# Substitutions in a minibinder against a GST N-terminal domain protein

A binder at this site has to cover exposed proline, tyrosine and aliphatic side chains while accommodating the arginines, hydroxyls and loop backbone groups among them. Burying nonpolar surface generally pays, whereas stripping water from a polar group costs energy unless it finds a new partner. The target was a GST N-terminal domain-containing protein from a Gammaproteobacteria bacterium, and the binder was a 93-residue miniprotein.

Target sequence: MTEQYILYQYDSCPYCRRVRQFLDRVDMRVPMRDILLDREAYIDLIRGGGKGTVPCLRIERDTGDVEWLYESADIVEYINAQHRKNTLGTMG

Starting binder sequence: NSKYEEIKKLVLKVLENPNLSGEEIQEILEEIYEIFDEEIEEDMGEEDHRYMDSYNELIIELNVAYKFMGLSEEEYKKLAIGKLKEFLKELEK

All structures and binding effects described here were predicted computationally rather than measured.

In the starting model, binder helix 2 lay against the target stretch around S12, P14, R17 and R18. Helix 3 ran from target Y15 past Y10 and T53 to the I35 to R39 segment and Y42. Substitutions always refer to the binder, and each mutant was compared with the best design so far.

## N56Y

Predicted affinity fell sharply with N56Y. The asparagine, on helix 3, had only grazed target Y10 and V54, and the mutant could not be placed reliably on the target. A bulky phenol may have been hard to accommodate in this background, but no dependable contacts were available to confirm that.

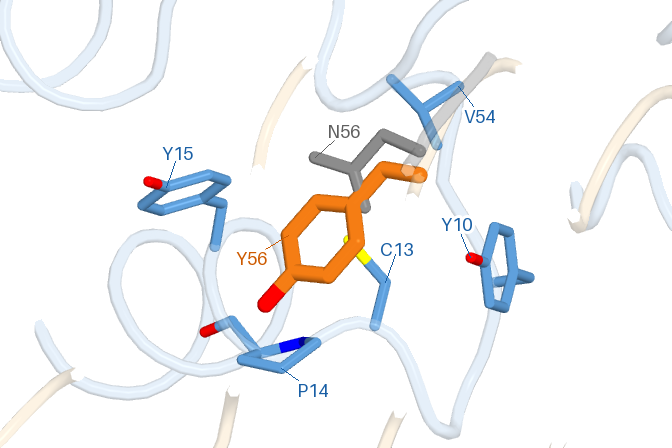
N56Y overlaid on the earlier design's pose near target Y10, Y15 and V54, with the old side chain in gray, the new one in orange and target residues in blue. Dashes in these pictures mark polar contacts in a single prediction; some don't hold up in repeat predictions, and the text doesn't count them.

## D37N+K67R

D37N+K67R left predicted affinity about the same. On helix 2, D37 had formed a salt bridge with target R17. N37 instead rested against that arginine and hydrogen-bonded to the backbone of target S12, keeping the P14 contact. On helix 3, R67 met target L36 more fully than the lysine had. These exchanges brought no net gain, and the pair was not kept.

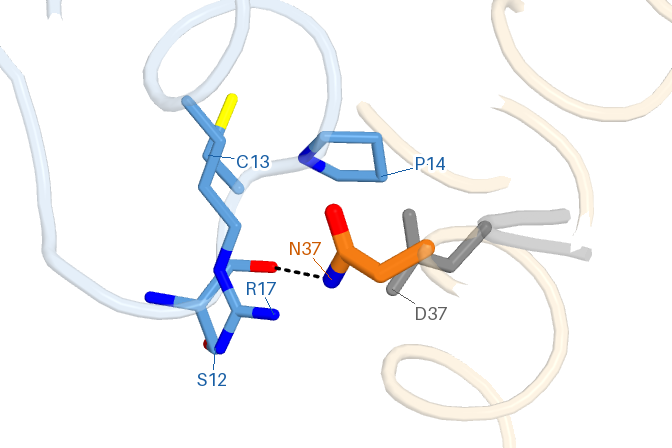
D37N beside target S12, C13, P14 and R17.

## F68R

F68R was predicted to destabilize the complex severely. The helix 3 phenylalanine had lain across target L36, L37, D38 and R39, and the mutant gave no trustworthy binding geometry. Arginine plausibly sacrificed that ring packing while bringing positive charge near target R39.

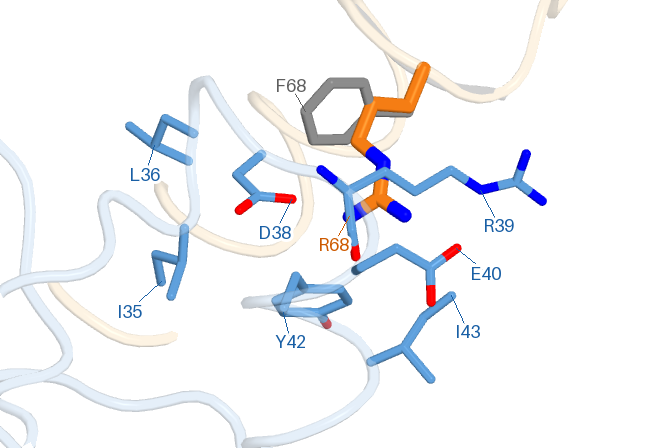
F68R overlaid on the earlier design's pose near target I35, L36, R39 and Y42.

## N63R

With N63R, predicted affinity was lower. The compact helix 3 amide had rested against target L36, and a long charged side chain may suit that nonpolar neighbor less well. The mutant's placement was too uncertain to check this.

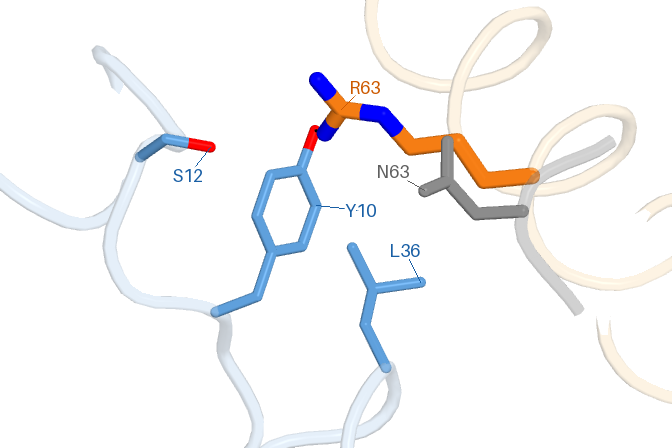
N63R with target Y10, S12 and L36.

## Y33M

Predicted affinity rose with Y33M, making it the best design so far. The helix 2 tyrosine had hydrogen-bonded to target Y10 and contacted Y10, C13 and P14, whereas methionine retained only P14. Lost contacts alone do not explain a gain. However, binder N56 now hydrogen-bonded to target Y10 and the V54 backbone, so the slimmer, flexible methionine may have let nearby groups settle better.

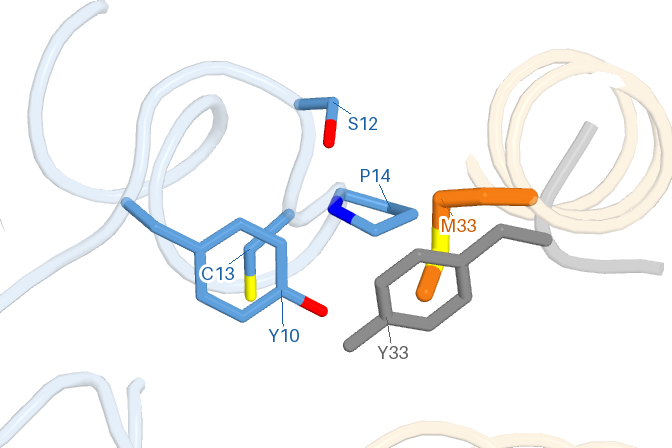
Y33M among target Y10, S12, C13 and P14.

## N56F

In the M33 background, N56F hardly moved predicted affinity. The hydrogen bonds to target Y10 and V54 disappeared, and the ring found no lasting partner. Binder M52 and D53 also lost contacts with target Y15. Why these losses were tolerated is unclear, though bulk alone evidently could not explain the earlier N56Y result. N56 stayed.

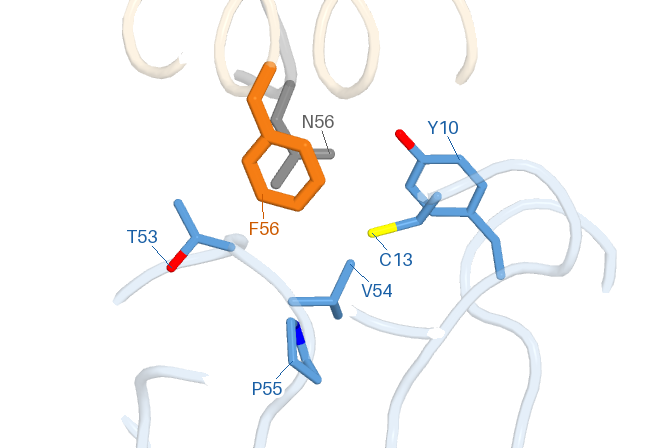
N56F near target Y10, T53 and V54.

## F36R+F68I

Predicted affinity was far lower for F36R+F68I, and no reliable complex emerged. F36 on helix 2 had only brushed target P14, while F68 had covered target L36, L37 and R39. Isoleucine may have been a poor replacement for that broad ring, or arginine may have disturbed the binder's own packing.

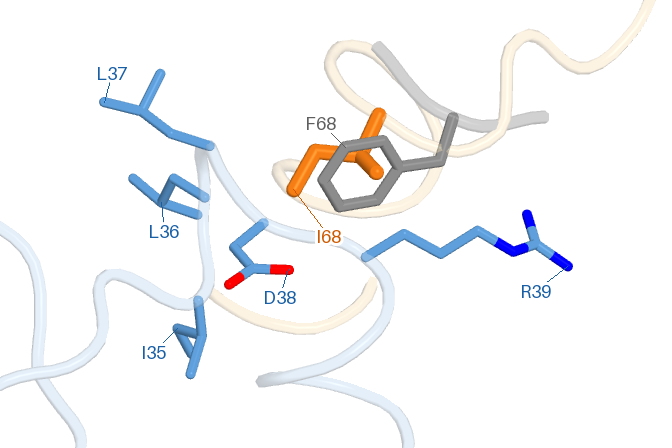
F68I beside the target segment from I35 to R39.

## M52F+F68H

M52F+F68H was predicted to destabilize the complex. Both helix 3 positions had been in contact, M52 with target P14 and Y15, and F68 with target L36, L37 and R39. Phenylalanine is less adaptable than methionine, and histidine more polar than phenylalanine. Either could have mattered, and the bound arrangement was too uncertain to interpret.

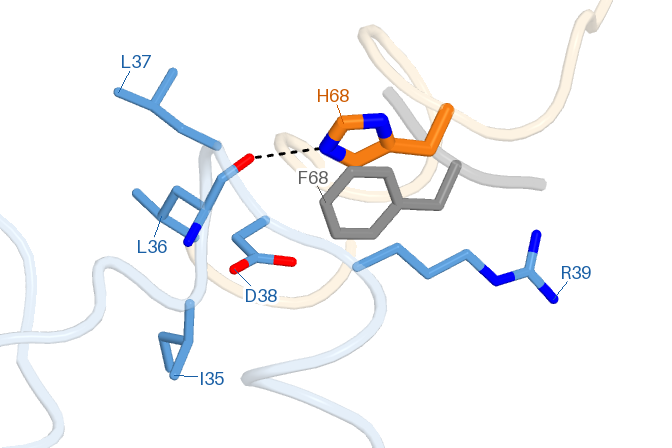
F68H with target L36, L37, D38 and R39.

## Y55A+I59F

Y55A+I59F was predicted to stabilize the complex, and both helix 3 substitutions were carried forward. I59 had scarcely reached target Y10, but F59 lay against both Y10 and L36. Position 55 had no persistent target contact before or after, and binder E57 lost its contact with target T53. A ring spanning two hydrophobic side chains is an appealing explanation, although an indirect contribution from Y55A could not be excluded.

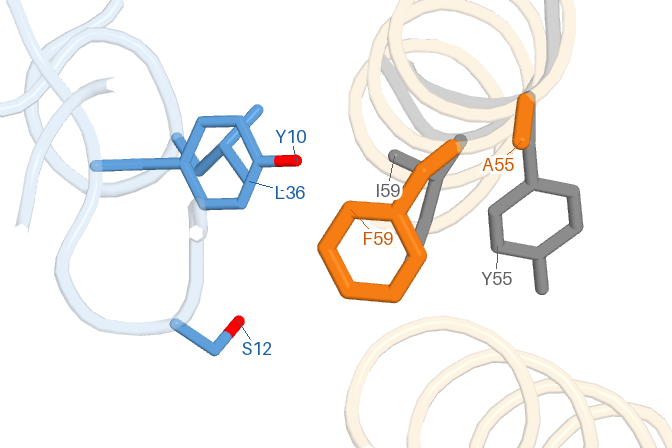
I59F and Y55A with target Y10, S12 and L36.

## I40A+F68I

Predicted affinity fell steeply with I40A+F68I. On helix 2, I40 had nestled against target P14, Y15 and R18, while alanine only skimmed P14 and R18. I68 touched target Y42 in place of L36 and R39. Packing thus thinned in two separate patches, and the cost could not be divided between them.

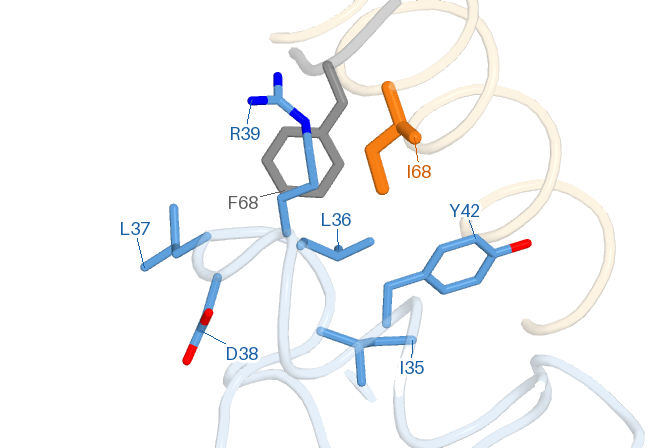
F68I near target L36, R39 and Y42.

## V64W

V64W made little difference to predicted affinity and was not retained. The helix 3 valine had contacted target Y42, and tryptophan added R39 and I43. Other contacts appeared, including a salt bridge from binder E41 to target R17, but binder I60 lost target T53 and binder F68 lost target L36. The large indole seemed to redistribute contacts without improving the overall fit.

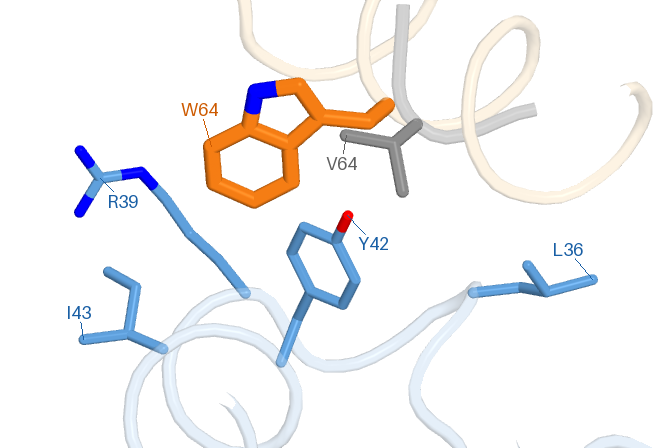
V64W beside target R39, Y42 and I43.

## N56K+I60F

For N56K+I60F, predicted affinity was much lower. N56 had hydrogen-bonded to target Y10 and the V54 backbone, while I60, a helical turn away, had fitted against target Y10, I35 and T53. The mutant had no dependable bound model. Burying a lysine charge and crowding the isoleucine's space were both possible causes.

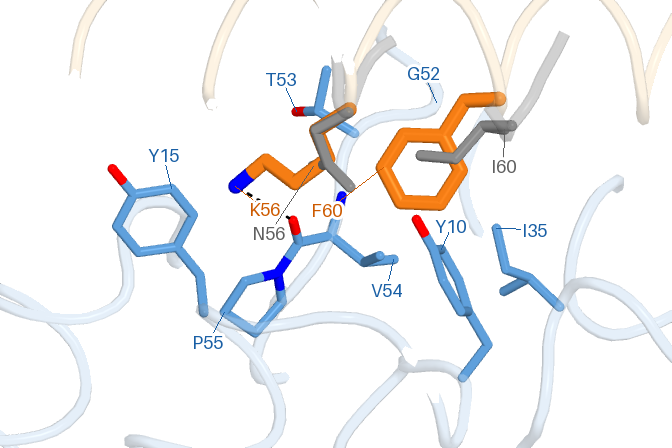
N56K and I60F among target Y10, I35, T53 and V54.

## D37N+D48F

Predicted affinity rose sharply with D37N+D48F, which became the best design so far. N37 again traded the salt bridge with target R17 for a hydrogen bond to the S12 backbone, while remaining against P14 and R17. Position 48 on helix 3 made no consistent target contact as either residue, and binder F68 gained target I35.

These contacts did not readily explain so large a gain. D37N had appeared in a neutral pair earlier, but both its partner and the background differed, so neither substitution could take sole credit.

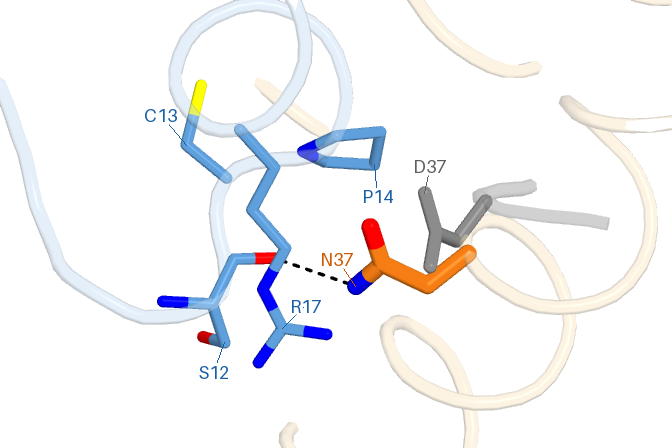
D37N with target S12, P14 and R17.

## E39I

Predicted affinity was higher with E39I, and it was kept. Neither side chain at this helix 2 position engaged the target directly. Elsewhere, binder M33 gained contact with target S12, binder F48 reached target Y15, and binder N56 added a hydrogen bond to target T53. The effect was probably indirect, perhaps through a change in how the binder's helices sat together.

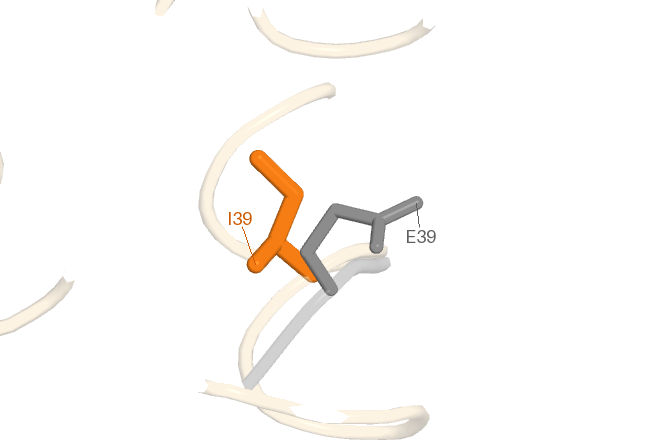
E39I, with no target residue close enough to be drawn.

## D53E

D53E left predicted affinity essentially unchanged, so D53 stayed. The longer helix 3 carboxylate lost the hydrogen bond to target Y15, while binder I40 gained contact with that ring. Either the changes offset each other or the bond was worth little, as is common where water competes.

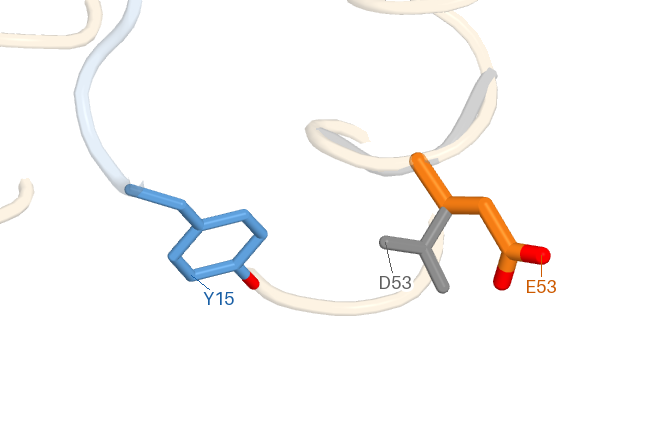
D53E beside target Y15.

## M52R+D53A

M52R+D53A was predicted to destabilize the complex greatly. R52 still lay against target P14 and Y15, but A53 could not hydrogen-bond to Y15. On helix 2, E30 and M33 lost target S12, and E34 lost its salt bridge to target R17. Because D53E had shed the same Y15 bond harmlessly, placing a charge against nonpolar rings was a reasonable suspect, although M52R was never tested alone.

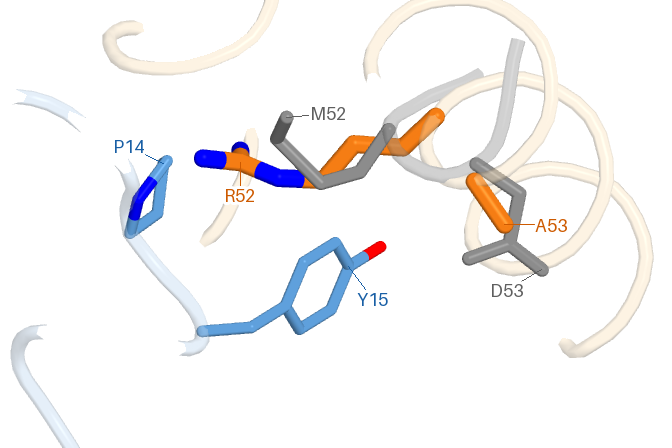
M52R and D53A with target P14 and Y15.

## F68D

Predicted affinity fell a long way with F68D. Phenylalanine had covered target I35, L36 and R39, whereas aspartate made only glancing contact with R39. Binder M33 also lost target S12. An opposite charge near the arginine apparently could not replace the ring's broad surface.

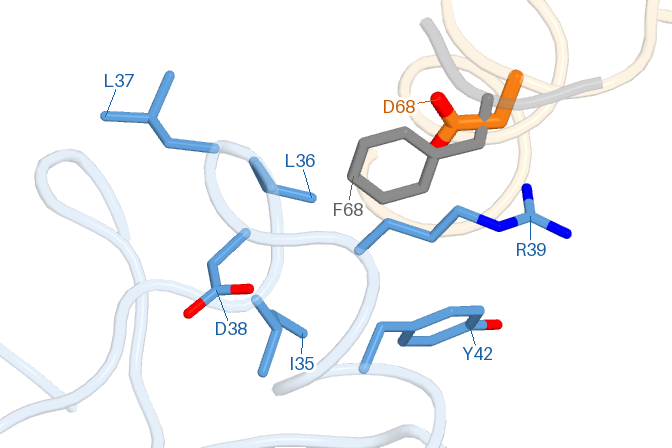
F68D near target I35, L36 and R39.

## H49Y+F68Y

With H49Y+F68Y, predicted affinity held about level, and the pair was not adopted. On helix 3, Y49 stayed against target Y15 but lost histidine's hydrogen bond to it. Y68 contacted target L36, R39 and Y42 and hydrogen-bonded to the backbone along I35 to R39. Binder K67 gained a bond to the target L36 backbone, while binder M33 and F48 lost target S12 and Y15, respectively. Keeping a large aromatic ring at 68 may explain the tolerance, but the extra hydrogen bonds brought no net benefit in this pair.

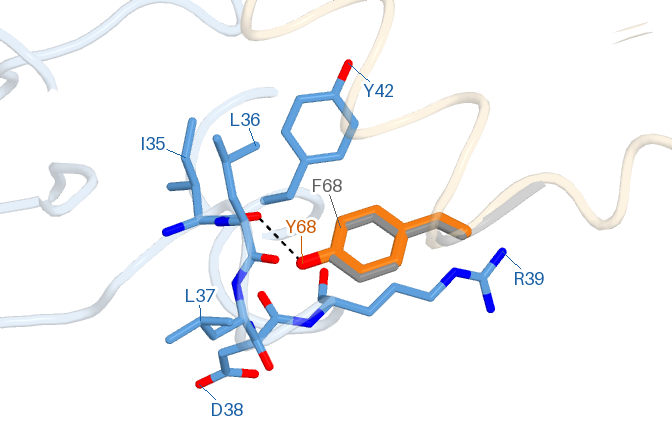
F68Y with the target segment from I35 to R39 and target Y42.

## What the predictions favor at this site

The best design overall was Y33M+D37N+E39I+D48F+Y55A+I59F. Its predicted affinity was far higher than that of the starting design, and its interface was modelled with confidence.

Final binder sequence: NSKYEEIKKLVLKVLENPNLSGEEIQEILEEIMEIFNEIIEEDMGEEFHRYMDSANELFIELNVAYKFMGLSEEEYKKLAIGKLKEFLKELEK

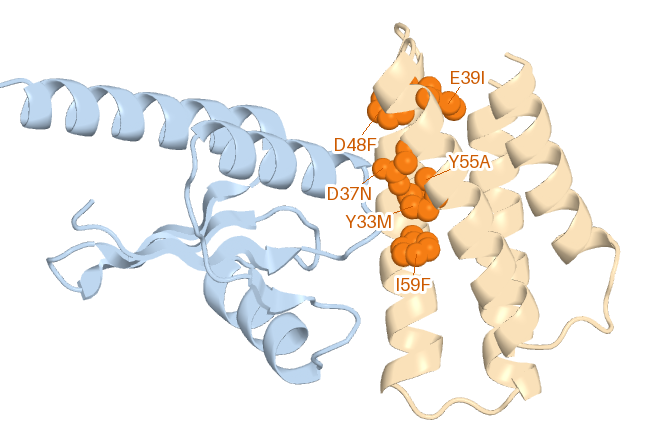
The whole final complex, with the target in pale blue, the binder in pale orange and side chains that differ from the start as orange spheres.

Along helix 3, the predictions favored a large aromatic at binder position 68 against target I35, L36 and R39. Arginine or aspartate there was very costly, and pairs containing isoleucine or histidine also lost ground. Nearby, binder F59 and I60 supplied hydrophobic cover around target Y10, with compact N63 and V64 against target L36 and Y42.

Around target P14 and Y15, the favored design used nonpolar side chains at binder positions 33, 40, 48 and 52, with methionine preferred over tyrosine at 33. Polar partners completed the interface: binder E30 and N37 for target S12, E34 for target R17, H49 and D53 for target Y15, and N56 for target Y10, T53 and V54. Isoleucine was preferred over glutamate at binder position 39, outside the contact surface.

The predictions argued against arginine at binder position 63 and, in the starting background, tyrosine at 56. Paired substitutions also cast doubt on positive charge at 52 or 56, shrinking I40 and enlarging I60. Overall, they favored well-fitted nonpolar contacts with polar partners alongside, and simply adding bulk or hydrogen bonds did not reliably raise predicted affinity.